# Changing a three-helix minibinder against a TPR domain

The starting design was a 67-residue minibinder whose three helices lay against a largely helical surface of a TPR region domain-containing protein from Ecdysozoa. Every complex described here was modeled, and every binding outcome is a prediction drawn from those models rather than a measurement.

Target sequence: MEERHGRRTKSVDALKKCEHNADVLLAVAKLFWTERKIRKAREWFQRTVKIDPDFGDAWAFFYKFELLHGSQEEQDLVKKKCLQAEPRHGELWQQVSKDVENWRKRTDEILIELAEKLEIPR

Starting binder: SSEEEEEEEEERLRRMFRRLMRELRRQNGPMSPRRERAIARLLPLIFAGFDSEEDEAELAAILAELA

Predicted structure:
């Protein structure tokens, strides 16, 4: 009985490292974005990065979204929260963060570069 | 009429769900039927919106099942 709490915590940590859950939430946010449902897209971007703050691709799409649709405060808030989260995962994030030319880039530099390269969902 | 509006919204939701499932299969490959059913349970929350703490609890339960 005494080790159940510790094992439950490890299971939750392992599940949070699974990219499949965050991929679903990101896809939902992108779907609302393509339907021009700006308020719902923002809500789902917020949920995605709350559930998996380590998912760099989600932060980058969220930041691009706010650059196009958000106020300056909303843009600054997403960037600030991304910097606090220091994400490490994401296929697109890692392509930028692990590129030889980008070696030692700061989180905000990676975020800005990736957000510029991303395409709006179609 | 309101019946026509509901049918158009239902068709839009079905189209959006098909696009969601297609994108997920493209990105992550085939999904188990259990995972597909869990994602389908998200559909009312996704398109009707969140009105209560019960809706947030349902989202958490679905996410736990997806894991």
């Amino acid at each position: 009985m005494e080790e159940r709490h510790g094992r439950r915590t490890k299971s939750v940590d392992a599940l949070k490292k699974c990219e499949h859950n965050a991929d679903v939430l990101l896809a939902v946010a992108k779907l609302f974005w393509t339907e021009r449902k700006i308020r719902k897209a923002r809500e789902w971007f917020q949920r995605t990065v709350k559930i998996d703050p380590d998912f760099g691709d989600a932060w980058a799409f969220f930041y691009k979204f706010e650059l196009l649709h958000g106020s300056q405060e909303e843009q600054d808030l997403v960037k600030k929260k991304c910097l606090q989260a220091e994400p490490r995962h994401g296929e697109l994030w890692q392509q930028v963060s692990k590129d030889v030319e980008n070696w030692r880039k700061r989180t905000d530099e990676i975020l800005i570069e990736l957000a510029e390269k991303l395409e709006i969902p179609r | 009429s309101s019946e026509e509006e509901e049918e158009e919204e239902e068709e839009r939701l079905r189209r959006m769900f098909r696009r969601l499932m297609r994108e997920l299969r493209r990105q992550n490959g085939p999904m188990s039927p259990r995972r597909e059913r869990a994602i389908a349970r998200l559909l009312p929350l996704i398109f009707a919106g969140f009105d209560s703490e019960e809706d947030e609890a349902e989202l958490a339960a679905i996410l736990a099942e997806l894991a």

On the binder's first helix, Met16, Leu20 and Leu24 covered a hydrophobic strip formed by target Val24, Ala27, Val28, Leu31 and Phe32, while Arg19 paired with target Glu35. The second helix placed Ile46 against target Val28, Phe32 and Trp44. From the third, Glu56 paired with target Arg47, and Leu59 and Leu63 rested on target Trp44 and Leu25, respectively.

## Round 1: Ala64 to Arg

Binder Ala64, on the third helix, had no lasting contact with the target. Changing it to Arg was predicted to be harmless, with no gain, and the starting design remained the current lead. The arginine found no partner either.

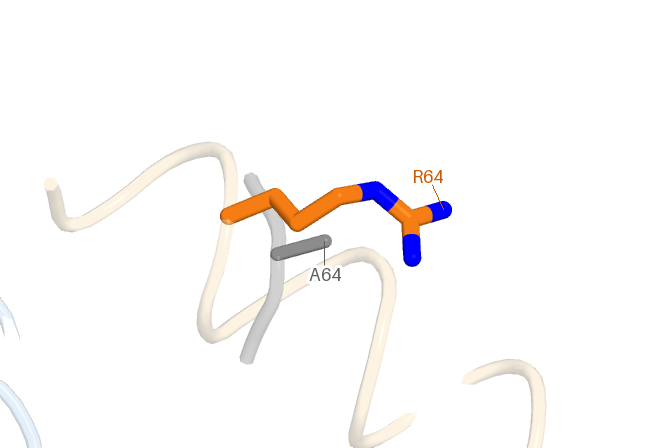
Binder Ala64 to Arg, with no target residue near enough to draw; close-ups show old side chains in gray, new ones in orange and target residues in blue. These views use one predicted model apiece and draw its polar contacts as dashes; only those that persist from model to model count as bonds in the text.

## Round 2: Arg12 to Glu, Asn28 to Tyr, Phe50 to Met

On the first helix, Arg12 grazed target Glu35 and Asn28 hydrogen-bonded to target Asp23. Phe50, in the loop after the second helix, lay against target Trp44 and Arg47.

With Glu, Tyr and Met in their places, the design was expected to be a stronger binder and became the current lead. Glu12 brushed target Lys37, a plausible charge match, Tyr28 leaned on target Asp23, and Met50 kept both of the phenylalanine's partners. The gain could not be assigned to any single change.

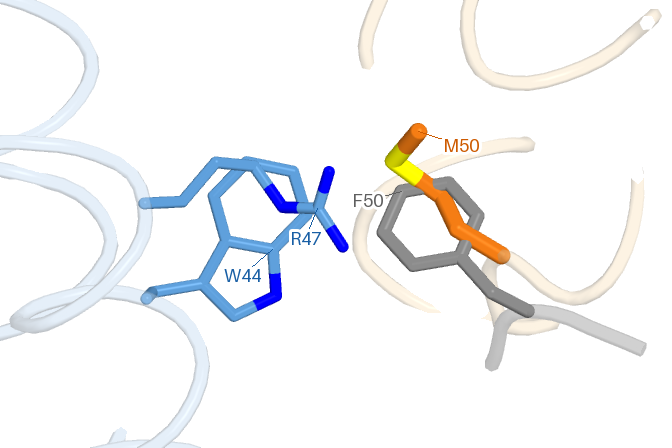
Binder Phe50 to Met, beside target Trp44 and Arg47.

## Round 3: Leu42 to Ile, Phe47 to Tyr, Leu59 to Val

In the current lead, Leu42 just reached target Val24, Phe47 rested on target Phe32, and Leu59 lightly touched target Leu25, Arg47 and Ile51.

The triple change was inferior by the score and was dropped. Tyr47 traded its packing for a backbone hydrogen bond with target Lys40, while Ile42 and Val59 made no stable contact. Binder Leu63 also lost target Ile51. Thinner hydrophobic packing may have outweighed the new polar contacts.

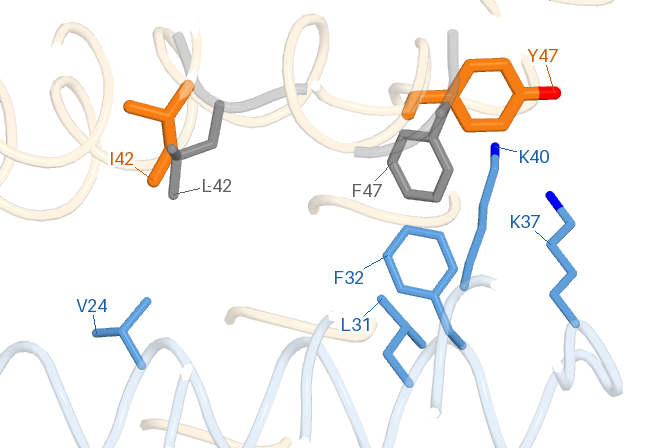
Binder Phe47 to Tyr and Leu42 to Ile, with target Val24, Leu31, Phe32, Lys37 and Lys40.

## Round 4: Ala67 to Asn

Ala67, the binder's C-terminal residue, sat against target Cys18. The Asn variant was about level by the score and was not kept. It skimmed target Lys17, His20 and Asn21, apparently exchanging one peripheral contact for others of similar worth.

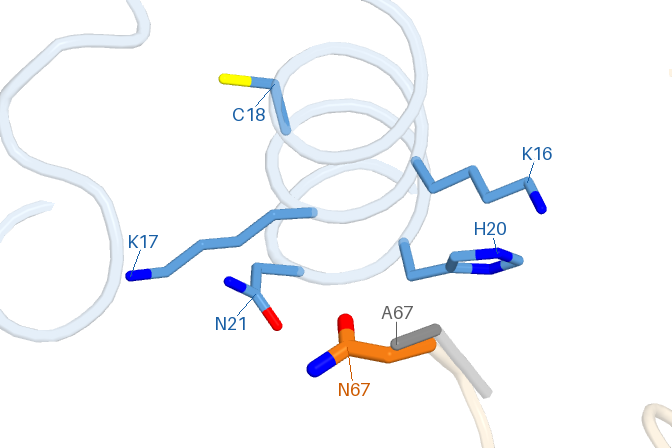
Binder Ala67 to Asn, near target Lys17, Cys18, His20 and Asn21.

## Round 5: Ala64 to Gly

Ala64, still free of the target, was changed to Gly. This was predicted to be neutral, and the current lead stood. Glycine made no contact either, and its usual cost to a helix was not evident so near the chain's end.

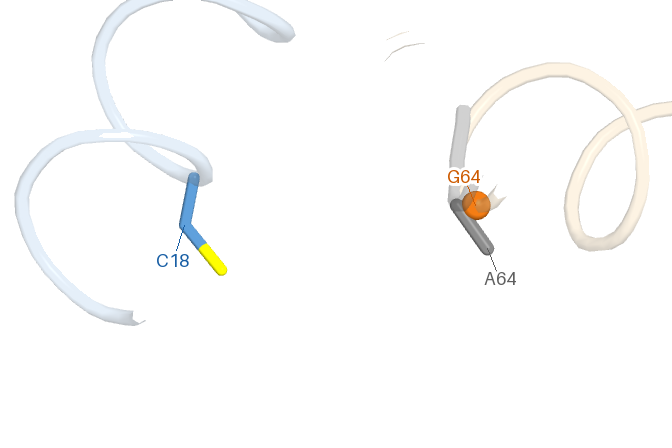
Binder Ala64 to Gly, with target Cys18.

## Round 6: Leu59 to Ile

Leu59, in light contact with target Leu25, Arg47 and Ile51, was changed to its isomer. The result was expected to be a weaker binder and was set aside. Ile59 settled on target Trp44, but binder Leu63 lost target Ile51, as it had in the variant containing Val59. Both replacements branch close to the backbone, which may have disturbed the seating of the third helix.

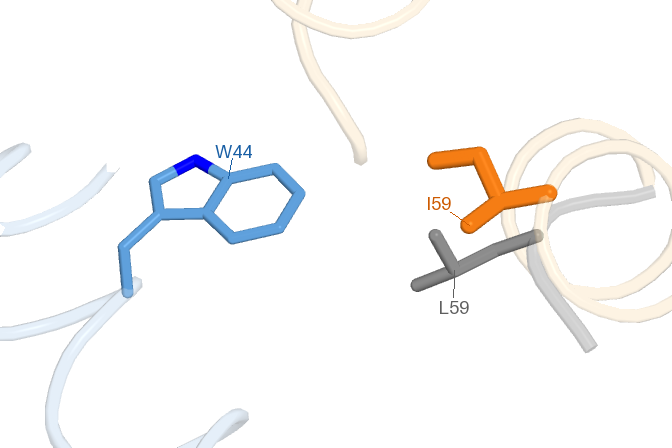
Binder Leu59 to Ile beside target Trp44, with the old binder overlaid on the new pose.

## Round 7: Leu63 to Asp

Leu63 nestled against target Leu25 and Ile51 and shared a backbone hydrogen bond with target Asn21. Asp was predicted to be harmful and was not adopted. It held no contact, the binder shifted, and target Arg47 lost both binder Met50 and its salt bridge to binder Glu56. A short, charged side chain was probably a poor match for this hydrophobic patch.

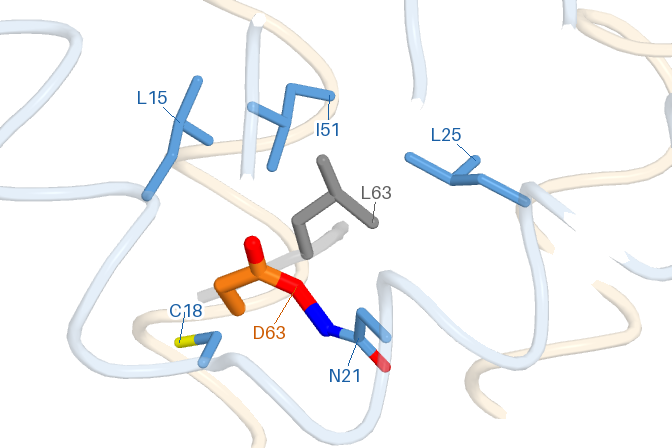
Binder Leu63 to Asp, with target Asn21, Leu25 and Ile51.

## Round 8: Glu56 to Arg

Glu56 formed a salt bridge with target Arg47. Reversing its charge gave a design that was inferior by the score, so Glu stayed. Arg56 had no stable partner, and a new hydrogen bond from binder Arg35 to the backbone of target His20 apparently did not make up for the lost ion pair.

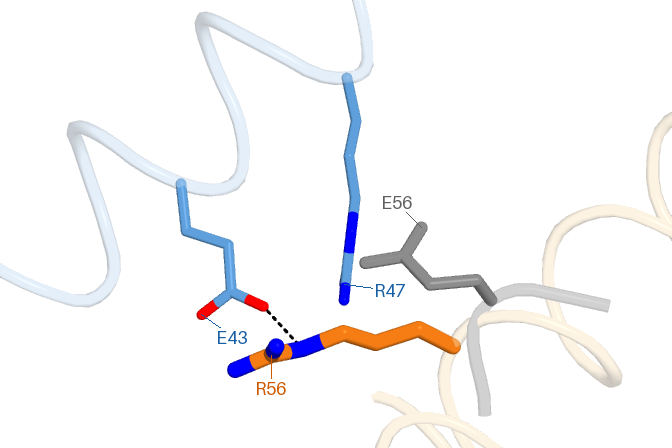
Binder Glu56 to Arg near target Glu43 and Arg47, with the old binder overlaid on the new pose.

## Round 9: Arg15 to Gln, Gln27 to Lys, Leu63 to Phe

Arg15 paired with target Glu35, Gln27 grazed target Lys30, and Leu63 occupied the patch at target Leu25 and Ile51.

Together the changes were expected to give a weaker binder, and none was kept. Lys27 gained a salt bridge to target Asp23, but Gln15 lost its partner, and Phe63 lay on target Asn21 and Leu25 without Ile51. Binder Leu24 and Ile39 also came off target Ala27 and Val24, respectively. Any of these losses could have contributed.

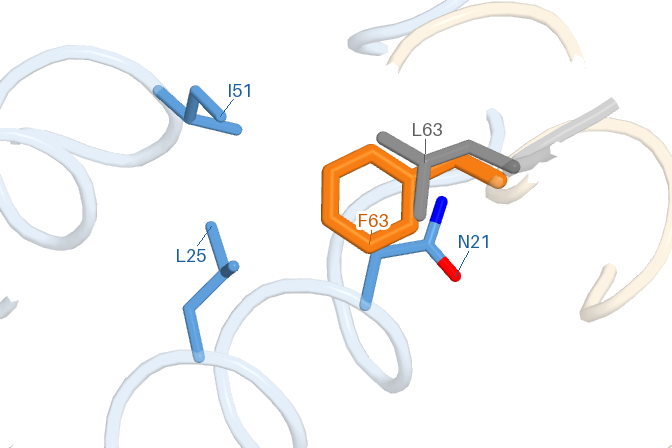
Binder Leu63 to Phe among target Asn21, Leu25 and Ile51, with the old binder overlaid on the new pose.

## Round 10: Leu20 to Trp, Phe47 to Tyr, Met50 to Asp

Leu20 fitted against target Ala27 and Val28, Phe47 against target Phe32, and Met50 against target Trp44 and Arg47.

This combination was predicted to be very harmful and was discarded. It yielded no reliable binding arrangement, so there were no contacts to interpret. Crowding by Trp20, or the charge of Asp50 beside an aromatic ring, could have been responsible.

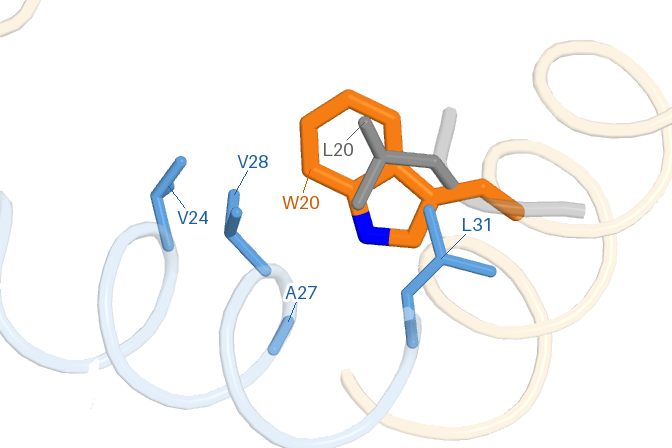
Binder Leu20 to Trp, with target Val24, Ala27, Val28 and Leu31.

## Round 11: Arg15 to Lys, Glu23 to Ser, Arg35 to Tyr

Arg15 paired with target Glu35, and Arg35, on the second helix, with target Asp23. Binder Glu23 had no persistent contact in the current lead.

The variant was inferior by the score and went no further. Tyr35 lay against target His20 and Val24, while Lys15 and Ser23 held nothing. The lost salt bridges were a likely cost; even Lys, with the same charge, did not reproduce the pairing of Arg15.

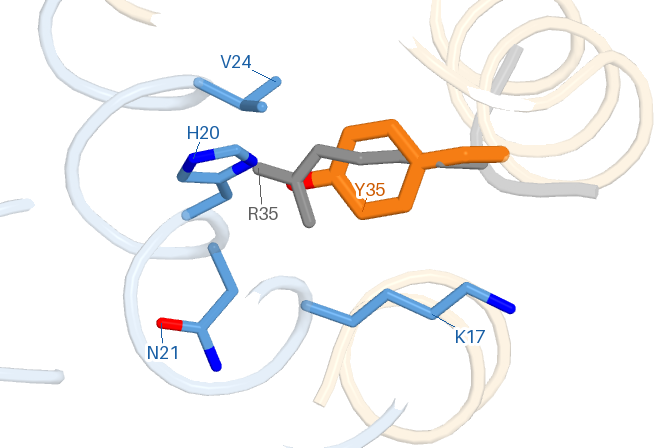
Binder Arg35 to Tyr near target His20 and Val24, with the old binder overlaid on the new pose.

## Round 12: Arg35 to Leu

Arg35, the partner of target Asp23, was changed alone to Leu. The design was expected to be a weaker binder, and Arg was retained. Leu35 made no lasting contact, suggesting that this edge of the site suited a long, positively charged hydrogen-bond donor.

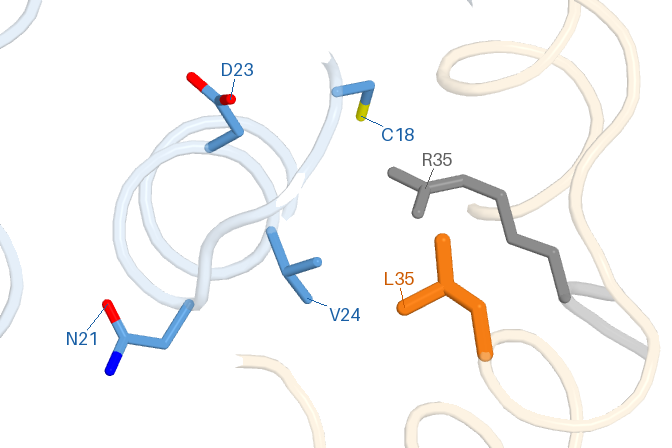
Binder Arg35 to Leu, with target Asn21, Asp23 and Val24.

## Round 13: Leu43 to Phe

Leu43, on the second helix, had no consistent contact with the target. With Phe there, the design was expected to be a much stronger binder and became the current lead.

The ring reached target Leu31, probably filling space over the hydrophobic strip that leucine had left open. Elsewhere, binder Arg35 lay against target His20 and hydrogen-bonded to its backbone, and binder Leu59 settled on target Trp44, although binder Leu63 lost target Ile51.

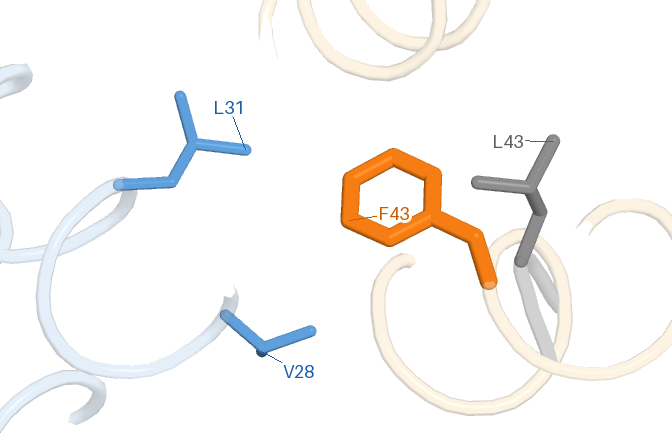
Binder Leu43 to Phe, beside target Val28 and Leu31.

## Round 14: Leu63 to Ala

Leu63 now rested on target Asn21 and Leu25, keeping its backbone hydrogen bond with Asn21. Trimming it to Ala was predicted to be very harmful, and the change was rejected.

Ala63 retained the hydrogen bond and touched target Ile51 but no longer covered Asn21 or Leu25. Despite some new contacts elsewhere, binder Phe43 lost target Leu31 and binder Arg35 left target His20. The leucine's bulk seemed to help seat the neighboring helix too.

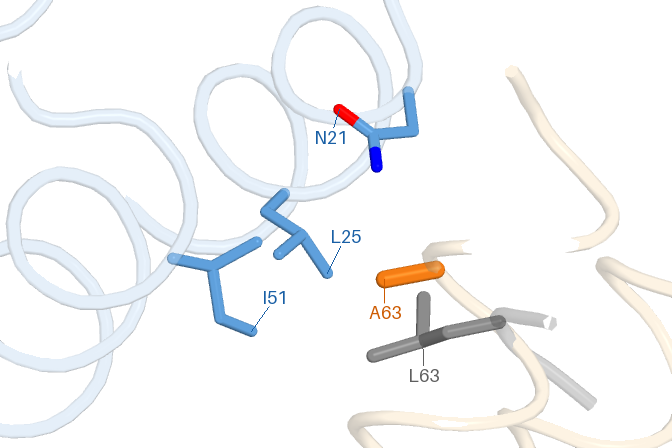
Binder Leu63 to Ala, with target Asn21, Leu25 and Ile51.

## Round 15: Met50 to Val

Met50 lay against target Trp44. The Val variant was superior by the score and became the current lead. Val50 kept the same partner, while binder Leu24 and Arg35 lost packing against target Val24 and His20, respectively. The contacts did not explain the gain, though a compact, less flexible side chain may have suited the loop.

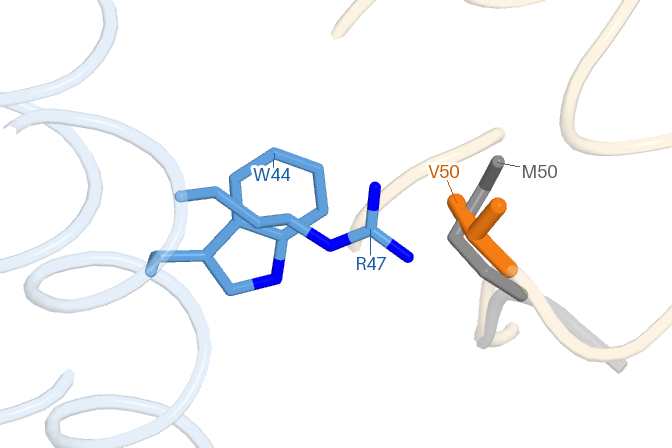
Binder Met50 to Val, beside target Trp44 and Arg47.

## Round 16: Arg19 to Asp, Ile46 to Met, Val50 to Tyr

Arg19 lay along target Leu31 and Thr34, paired with target Glu35 and hydrogen-bonded to the backbone of target Arg122. Ile46 covered target Val28, Phe32 and Trp44, and Val50 also met Trp44.

The design was expected to be a far weaker binder and was abandoned. Met46 kept the isoleucine's partners, but Tyr50 only skimmed target Arg47. The binder shifted, its Phe43 left target Leu31, and both Asp19 and Glu12 ended up near target Glu35. Repulsion between like charges was a plausible cause, though no change was isolated.

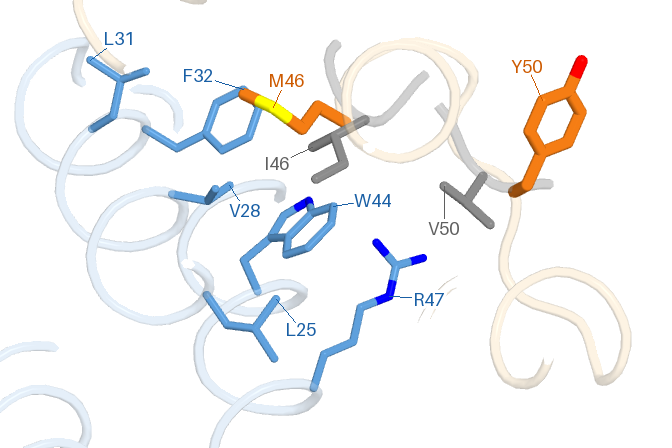
Binder Ile46 to Met and Val50 to Tyr, with target Val28, Phe32, Trp44 and Arg47.

## Round 17: Met16 to Ile

Met16 stretched across target Leu31, Phe32, Glu35 and Lys37. Ile left the design far inferior by the score, so Met stayed. Ile16 reached only target Leu31 and Glu35, and although other contacts appeared, binder Phe43 lost target Leu31 and binder Leu24 lost target Ala27. Methionine's long, unbranched chain apparently mattered beyond hydrophobicity alone.

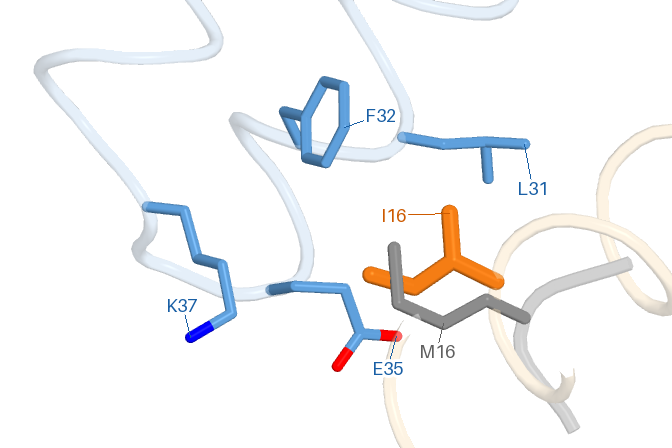
Binder Met16 to Ile, with target Leu31, Phe32, Glu35 and Lys37.

## Round 18: Leu63 to Val

Leu63, packed against target Asn21 and Leu25, was changed to Val. This was predicted to be harmful, and Leu was kept. Val63 merely grazed target Asn21, without the hydrogen bond, and binder Arg19 lost target Thr34. Like Ala and Asp, valine was probably too short to cover target Leu25.

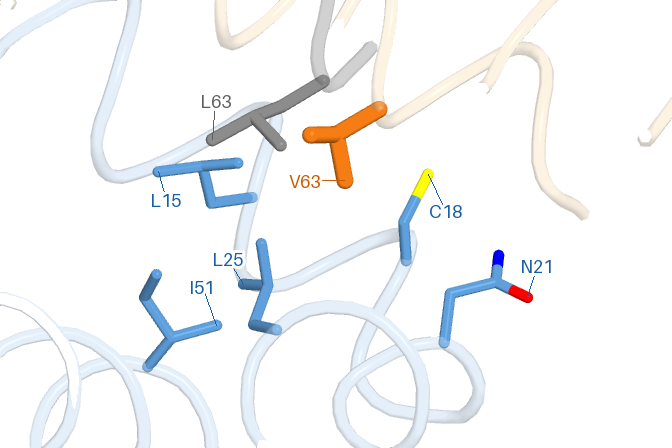
Binder Leu63 to Val, with target Asn21, Leu25 and Ile51.

## The resulting design

The best design came from round 15 and carried Arg12 to Glu, Asn28 to Tyr, Leu43 to Phe and Phe50 to Val, the last by way of Met. It was expected to be a much stronger binder than the start, and its interface was modeled with confidence.

Final binder: SSEEEEEEEEEELRRMFRRLMRELRRQYGPMSPRRERAIARLFPLIFAGVDSEEDEAELAAILAELA

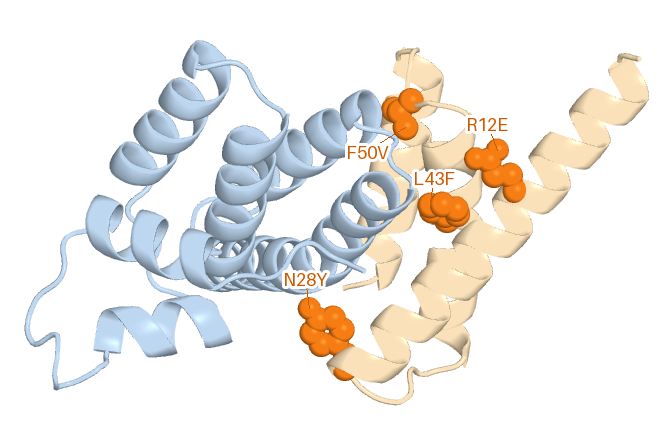
The whole final complex, with the target in pale blue, the binder in pale orange and side chains that differ from the start as orange spheres.

## What this target wants from a binder

The predictions favored close hydrophobic coverage of target Val28, Leu31, Phe32 and Trp44. On the binder, that meant a long, flexible Met at 16, an aromatic Phe at 43 and a compact Val at 50, alongside Leu20 and Ile46, which were never changed alone. The third helix did best with Leu at 59, on target Trp44, and at 63, on target Asn21 and Leu25.

Around that core, the models favored complementary polar partners: binder Arg15 and Arg19 for target Glu35, binder Glu56 for target Arg47, and binder Arg35 near target His20 and Asp23. Binder Glu12 paired with target Lys37 in the final model, though its separate contribution was unknown. Positions 64 and 67 tolerated the changes tried.

The predictions argued against shortening or charging position 63, placing side chains that branch near the backbone at 16 or 59, and giving up the charged pairings. With less certainty, they also disfavored Trp at 20, Asp at 19, and Asp or Tyr at 50, each seen only alongside other changes.